An arginine near the start of a helix stands out in this site on HPr, the phosphocarrier protein of the bacterial phosphotransferase system.

Target: MKQFTYTITDPVGIHARPAGVLAKQAKALDSTVTIAKADGKSAAATKLMALMGLGIKQGDTVTVTVEGGNEETNAAAMEKFFKDNL

Starting antibody Fv: VH: EVQLVESGGGLVQPGGSLRLSCAASGFTFSEDDMNWVRQAPGKGLEWVGEILLKINSYTTHYAESVKGRFTISRDDSKNSLYLQMNSLKTEDTAVYYCARENIYDDDDEVEIGGLDPWGQGTTVTVSS VL: DIVMTQTPLSLSVTPGQPASISCKSSQSLRYSEGEAYLNWVLQKPGQSPQRLIYEMSSRASGVPDRFSGSGSGTDFTLKISRVEAEDVGVYYCMQDKKLITFGQGTKLEIK

The predicted pose of the binder on its target:
């Protein structure tokens, strides 16, 4: 299991377009990626509507968990995605 | 057939108001972010604003040139998008298009499809 | 805002010859190998805009394979391998990474 935290900088937060791209990238990985809020609510990164349902906004800190497969490489790719897009 | 049809354009004086409508059919309107884009005579395309989904509390965003004067709304039960334009200026003279942010999502793939479709446009002329 | 800059702004092409349009963004639009928040839109004379390319290189339904998109994180190219008369119009690049912005447009004409 690999894990990192990220504080959202996108003014809109996680909405359909960035959620869709995140889901697309997560579906291409051999790891399971889970996004969790500080309050403990979470969603699989591959489930676009569930992810949007978390209501993640600018300034929220999320915990991203990467399990299975090429965990180290995939967690690095996910962290780069968040830095570049969110 | 997926279709967007704008209406409500016309001639209005500076400082006036006008409300545009966009009727959607052939897709699940409530699942897609919607956009307004305009084109002044002889000019390129300019994004006006967007409205997000109910799950995002119908959050709106606007281009700086229209912020505070224009308001985007949607009625998912009527498959309709609206643009309320207040304090109109001659610079707002344009053809106004609605366009859908096309995101395809199923269990196997996601496509970030850009703006598709576009409507035919409705013309707003702001002139004294 | 992400600024999109197109070159050239006007292009006159003999039928059957290739054409190439460049678009540069002020910020990276790449989100994966071969994919970016970059779209190409075509507006034919007297018509509304229509989707041409999405995700940098994916052709919209009904778009001929003589159209291809490519690029990097900030530099993008639309190519037409053999221009036909029906290709006349204005081509816009568009980013949807952030609040949508368009390039200035490139007018394609047949000479």
């Amino acid at each position: 299991m690999k894990q990192f935290t990220y504080t959202i900088t996108d003014p809109v937060g996680i909405h359909a377009r960035p959620a869709g791209v995140l889901a697309k990238q997560a579906k291409a990985l051999d790891s399971t990626v889970t996004i969790a809020k500080a309050d403990g609510k979470s969603a699989a990164a591959t489930k676009l509507m569930a992810l949007m349902g978390l209501g993640i906004k600018q300034g929220d800190t999320v915990t991203v968990t990467v399990e299975g497969g090429n965990e180290e490489t995939n967690a690095a790719a996910m962290e780069k995605f968040f830095k570049d897009n969110l | 057939e997926v279709q967007l049809v704008e209406s409500g354009g016309g001639l209005v004086q500076p400082g006036g108001s006008l409300r545009l409508s966009c009727a959607a059919s052939g897709f699940t309107f409530s699942e897609d972010d919607m956009n307004w884009v305009r084109q002044a005579p002889g000019k390129g395309l300019e994004w006006v604003g967007e409205i997000l989904l109910k799950i995002n509390s119908y959050t709106t965003h606007y281009a700086e040139s229209v912020k505070g004067r224009f308001t985007i709304s949607r009625d998912d039960s009527k498959n309709s998008l609206y643009l309320q334009m207040n304090s109109l200026k001659t610079e707002d003279t344009a053809v106004y298009y609605c366009a859908r942010e096309n995101i395809y999502d199923d269990d196997d793939e996601v496509e970030i499809g850009g703006l598709d479709p576009w409507g035919q446009g409705t013309t707003v002329t702001v002139s004294s | 805002d992400i600024v999109m800059t197109q070159t050239p702004l006007s292009l006159s092409v003999t039928p059957g010859q290739p054409a190439s349009i460049s678009c540069k963004s002020s910020q990276s639009l790449r989100y994966s190998e071969g994919e970016a928040y970059l779209n190409w839109v075509l507006q034919k004379p007297g018509q509304s805009p229509q989707r041409l390319i999405y995700e940098m290189s994916s052709r919209a339904s009904g778009v001929p394979d003589r159209f291809s998109g490519s690029g990097s994180g900030t530099d993008f190219t639309l190519k037409i391998s053999r221009v036909e008369a029906e290709d006349v119009g204005v081509y816009y690049c568009m980013q949807d990474k952030k609040l949508i912005t368009f390039g200035q447009g490139t007018k394609l004409e047949i000479k």

All structures are modeled, so every effect on binding is a prediction, not a measurement. HC and LC mark the binder's heavy and light chains, each numbered sequentially; residues without a chain label belong to the target.

With methionine in place of HC Asp33, phenylalanine in place of HC Asp105 and leucine in place of HC Ile112, the binder is predicted to hold the target far less firmly. No reliable pose emerges. Phenylalanine cannot keep the aspartate's salt bridge to Lys27, which may contribute. The starting design remains the running best.

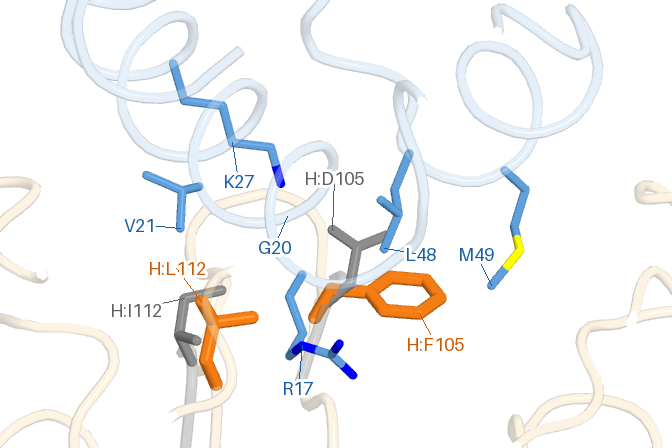
HC Leu112 and HC Phe105 near Val21, Lys27 and Leu48, with old side chains gray, new ones orange and target residues blue. Only one of the repeated predictions is pictured each time, with dashes for its possible hydrogen bonds; the text goes by what most predictions agree on, which may be fewer bonds.

Glutamine in place of HC Asp107, with leucine, asparagine and tyrosine in place of LC Ser32, LC Lys97 and LC Lys98, renders the modeled binder less potent. The leucine settles against Lys24 and Gln25, but hydrogen bonds from LC Tyr31 to Gln25 and LC Tyr37 to Asn85 disappear, perhaps outweighing that packing.

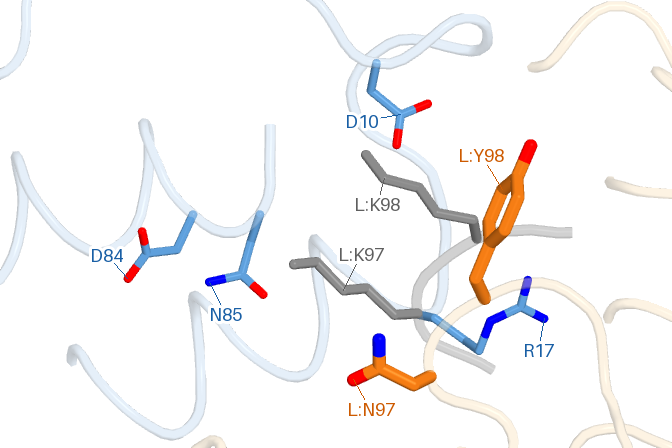
LC Tyr98 and LC Asn97 near Arg17, Asp84 and Asn85.

Computed for threonine, serine and glutamine in place of LC Glu35, LC Tyr37 and LC Glu55: weaker binding. The glutamates' salt bridges to Lys24 vanish, and little serine loses the ring's contact with Arg17 and Val21. Either loss could be responsible.

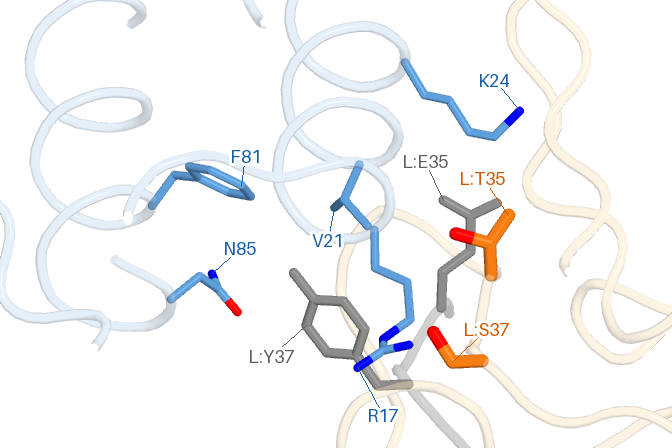
LC Ser37 and LC Thr35 near Arg17, Val21 and Lys24.

Judged against the running best, valine, isoleucine and leucine in place of HC Ile103, HC Asp106 and HC Ile112, plus phenylalanine in place of LC Tyr31, confer greatly diminished predicted binding. The valine and phenylalanine preserve their predecessors' contacts. Likelier causes are HC 106 losing its backbone hydrogen bond to Lys27 and HC 112 shifting from Gly20 toward Arg17.

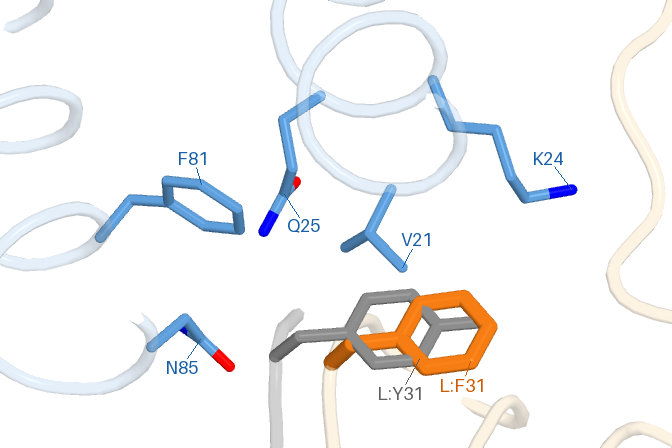
LC Phe31 near Val21, Lys24 and Gln25.

In predicted binding, aspartate, leucine and aspartate in place of HC Asn56, HC Val110 and HC Glu111, plus asparagine in place of LC Asp96, put the binder about on par with the running best. HC Asp111 gains a salt bridge to Lys24 while HC 56 loosens from His15, possibly an even trade. The mutant is not kept.

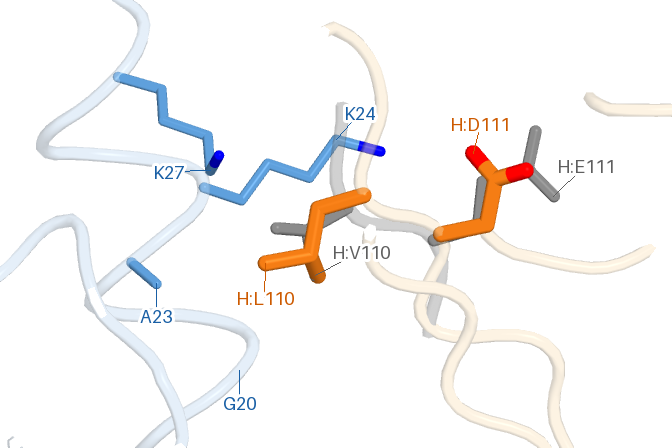
HC Leu110 and HC Asp111 near Ala23, Lys24 and Lys27.

With isoleucine, leucine, valine and glutamate in place of HC Leu53, HC Glu101, HC Ile103 and HC Asp105, the binder is expected to hold the target more firmly. HC Glu105, a methylene longer than aspartate, bridges to Lys47 as well as Lys27 and hydrogen-bonds to the Leu48 backbone. HC Ile53 rests on Met52, and HC Leu101 lies against Arg17, whose salt bridge passes to HC Glu50. The extra reach plausibly helps, though no substitution is isolated. This mutant becomes the running best.

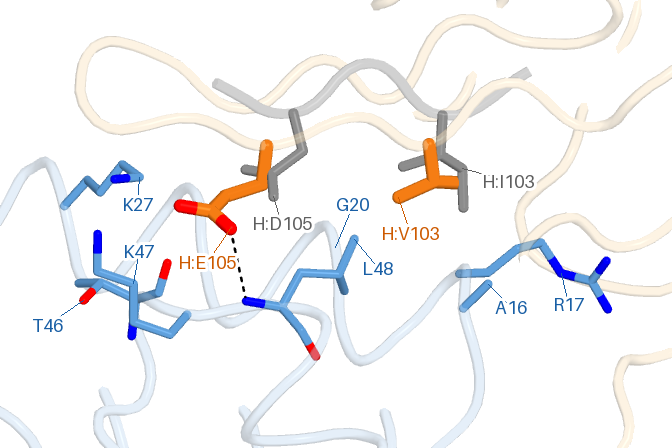
HC Glu105 and HC Val103 near Ala16, Lys27, Lys47 and Leu48.

Valine and isoleucine in place of HC Ile53 and HC Leu101, with aspartate in place of LC Tyr37, render the modeled binder far less potent. The aspartate pairs with Arg17, but HC Glu50 loses that pairing, and the substituted positions give up packing against Met52, Arg17 and Val21. The new charge apparently cannot replace nonpolar contact.

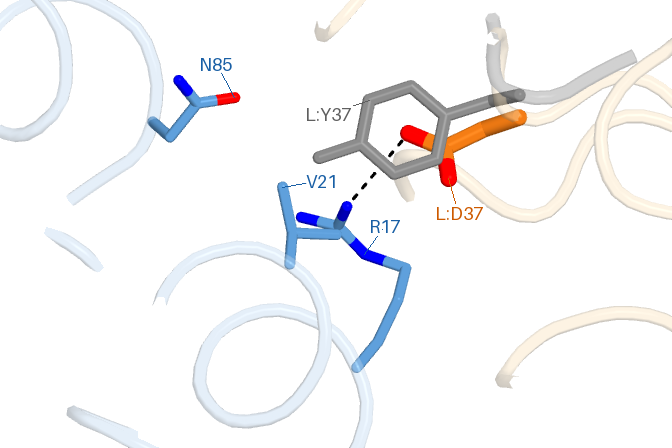
LC Asp37 near Arg17, Val21 and Asn85.

Computed for glutamine, asparagine and leucine in place of HC Asn56, HC Tyr58 and HC Val103, plus phenylalanine in place of LC Tyr31: weaker binding. The glutamine keeps the hydrogen bond to the Ile14 backbone but leaves Val12, while the leucine adds contact with Leu48. These mixed changes offer no clear cause.

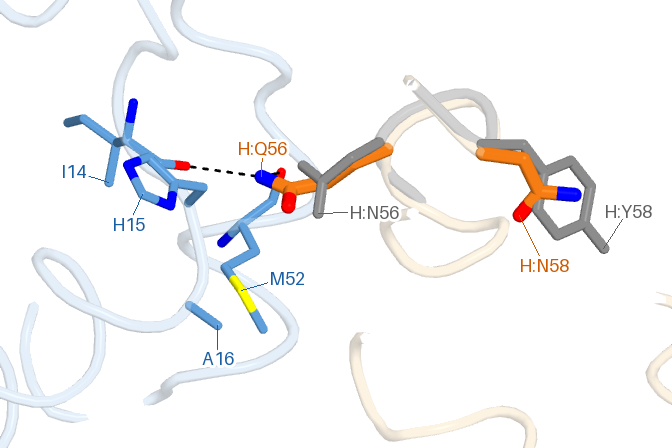
HC Gln56 and HC Asn58 near Ile14 and His15, with the old binder laid onto the new pose.

Judged against the running best, valine in place of HC Ile55, with phenylalanine and serine in place of LC Tyr37 and LC Asp96, confers improved predicted binding. Packing against Met52 and Val21 persists, as does the backbone hydrogen bond to Arg17, while hydrogen bonds to Lys57 and Asn85 go. The contacts do not explain the gain. All three substitutions carry forward.

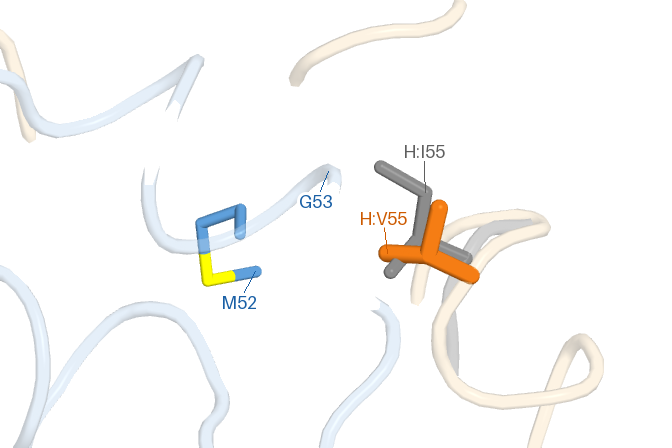
HC Val55 near Met52 and Gly53.

In predicted binding, threonine and glutamine in place of HC Asn56 and HC Val110, plus tryptophan in place of LC Phe37, make the binder far inferior to the running best. The larger ring adds contact with Arg17, Pro18 and Asn85. However, threonine lets go of Val12, Ile14 and His15, and glutamine leaves Gly20, losses that may matter more.

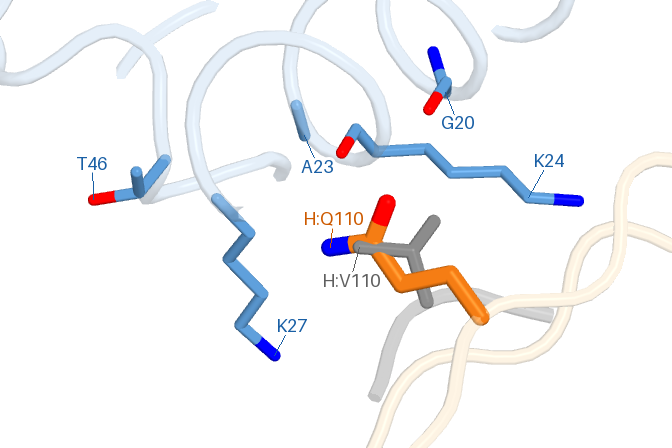
HC Gln110 near Gly20, Ala23, Lys24 and Lys27.

With asparagine and aspartate in place of HC Glu31 and HC Asn102, and phenylalanine in place of LC Tyr31, the binder is predicted to hold the target more firmly. The phenylalanine adds packing against Lys24, the asparagine stays on Met49, and the aspartate makes no lasting contact. Nearby, HC Leu52 picks up His15. Credit is uncertain, since the same phenylalanine also appears in poorer mutants. This is the new running best.

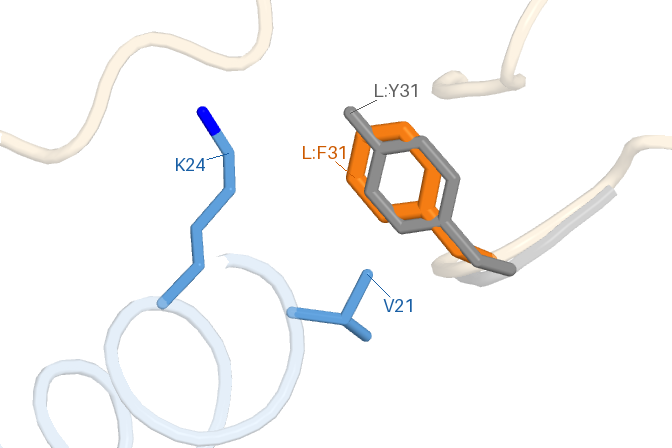
LC Phe31 near Val21 and Lys24.

Glutamine, glycine and tyrosine in place of HC Asp33, HC Thr59 and HC Asp107 render the modeled binder far less potent. Glutamine gains a hydrogen bond to the Ala16 backbone, but tyrosine forfeits the salt bridge HC Asp107 now makes with Lys47. Glycine may also loosen its loop.

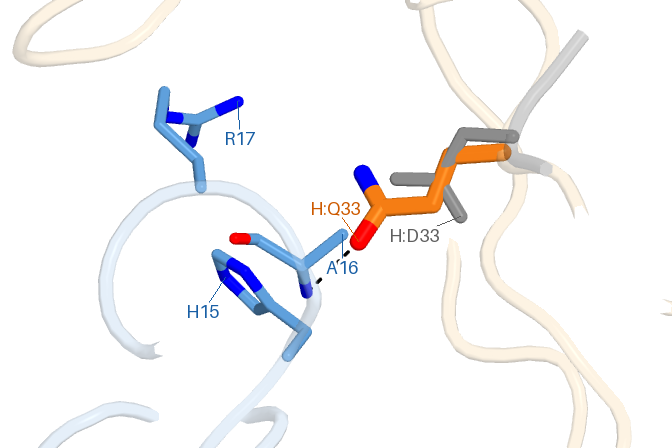
HC Gln33 near His15, Ala16 and Arg17.

Computed for aspartate and leucine in place of HC Glu105 and HC Ile112, plus aspartate and arginine in place of LC Glu33 and LC Lys97: weaker binding. The shorter acid at HC 105 misses Lys47, and the leucine loses Val21. The LC positions hardly meet the target, so the HC substitutions seem likelier causes.

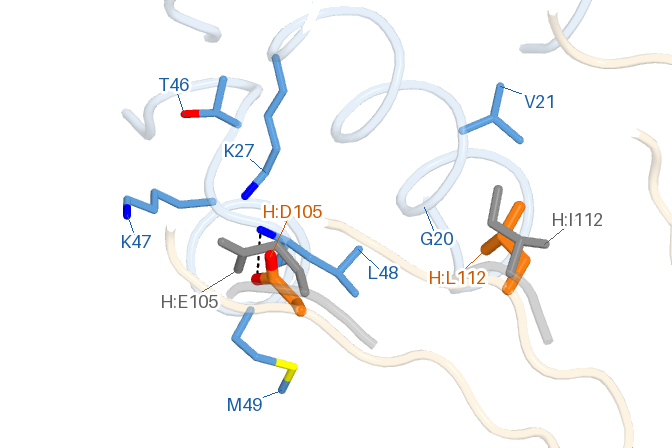
HC Asp105 and HC Leu112 near Val21, Lys27 and Lys47.

Judged against the running best, isoleucine and aspartate in place of HC Val103 and HC Glu105, plus tyrosine in place of LC Phe31, confer greatly diminished predicted binding. Tyrosine keeps the ring's contacts, but isoleucine loses Leu48 and aspartate again misses Lys47, suggesting that this patch matters.

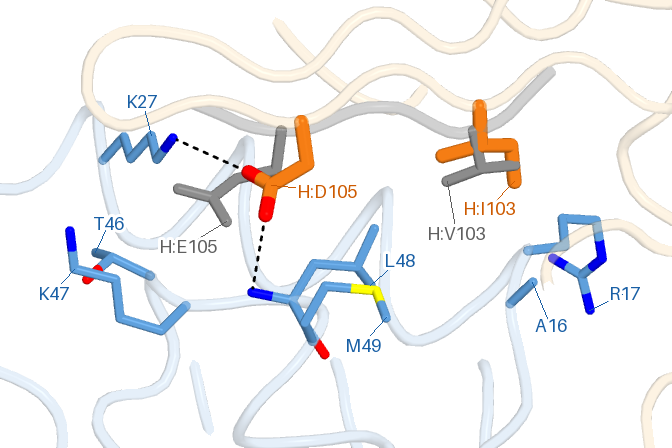
HC Asp105 and HC Ile103 near Ala16, Lys27, Lys47 and Leu48.

In predicted binding, phenylalanine and threonine in place of HC Tyr104 and HC Ile112, plus isoleucine in place of LC Glu55, make the binder far inferior to the running best. Isoleucine touches Lys24 but cannot pair with its charge, threonine brings a hydroxyl to nonpolar Gly20 and Val21, and HC Asp107 loses its bridge to Lys47. Each may contribute.

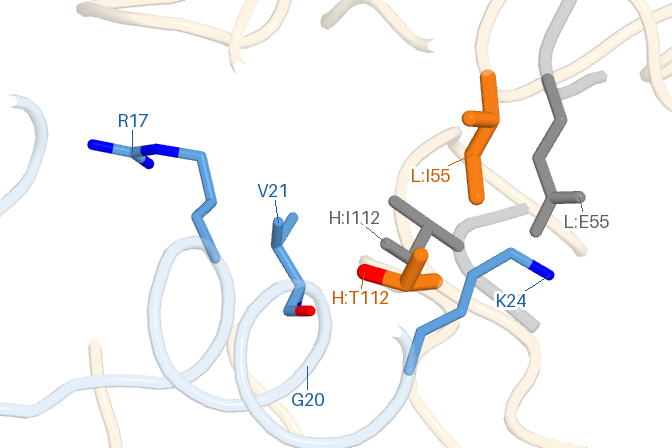
HC Thr112 and LC Ile55 near Gly20, Val21 and Lys24.

The overall best is the mutant that introduces HC Asn31, HC Asp102 and LC Phe31, predicted to bind far better than the start. It inherits HC Ile53, HC Val55, HC Leu101, HC Val103, HC Glu105, LC Phe37 and LC Ser96.

Final design: VH: EVQLVESGGGLVQPGGSLRLSCAASGFTFSNDDMNWVRQAPGKGLEWVGEILIKVNSYTTHYAESVKGRFTISRDDSKNSLYLQMNSLKTEDTAVYYCARLDVYEDDDEVEIGGLDPWGQGTTVTVSS VL: DIVMTQTPLSLSVTPGQPASISCKSSQSLRFSEGEAFLNWVLQKPGQSPQRLIYEMSSRASGVPDRFSGSGSGTDFTLKISRVEAEDVGVYYCMQSKKLITFGQGTKLEIK

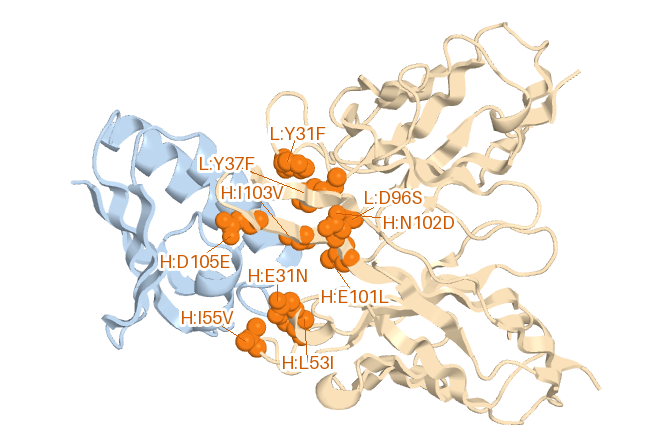
The final complex, target pale blue and binder pale orange, with side chains that differ from the start as orange spheres.

Because substitutions come in groups, preferences at single positions are inferences. The predictions favor acids facing the target's basic residues: glutamate at HC 105 to span Lys27 and Lys47, HC Asp107 for Lys47, LC Glu35 and LC Glu55 for Lys24, and HC Glu50 for Arg17. They favor aliphatic HC Val110 and HC Ile112 over Gly20, HC Val103 at Ala16 and Leu48, HC Ile53 and HC Val55 on Met52, and phenyl rings at LC 31 and LC 37 against Val21. HC Asn56 supplies an amide for the Ile14 backbone. They disfavor removing those acids, shortening HC Glu105, putting leucine or threonine at HC 112, and trading the LC 37 ring for a small polar side chain.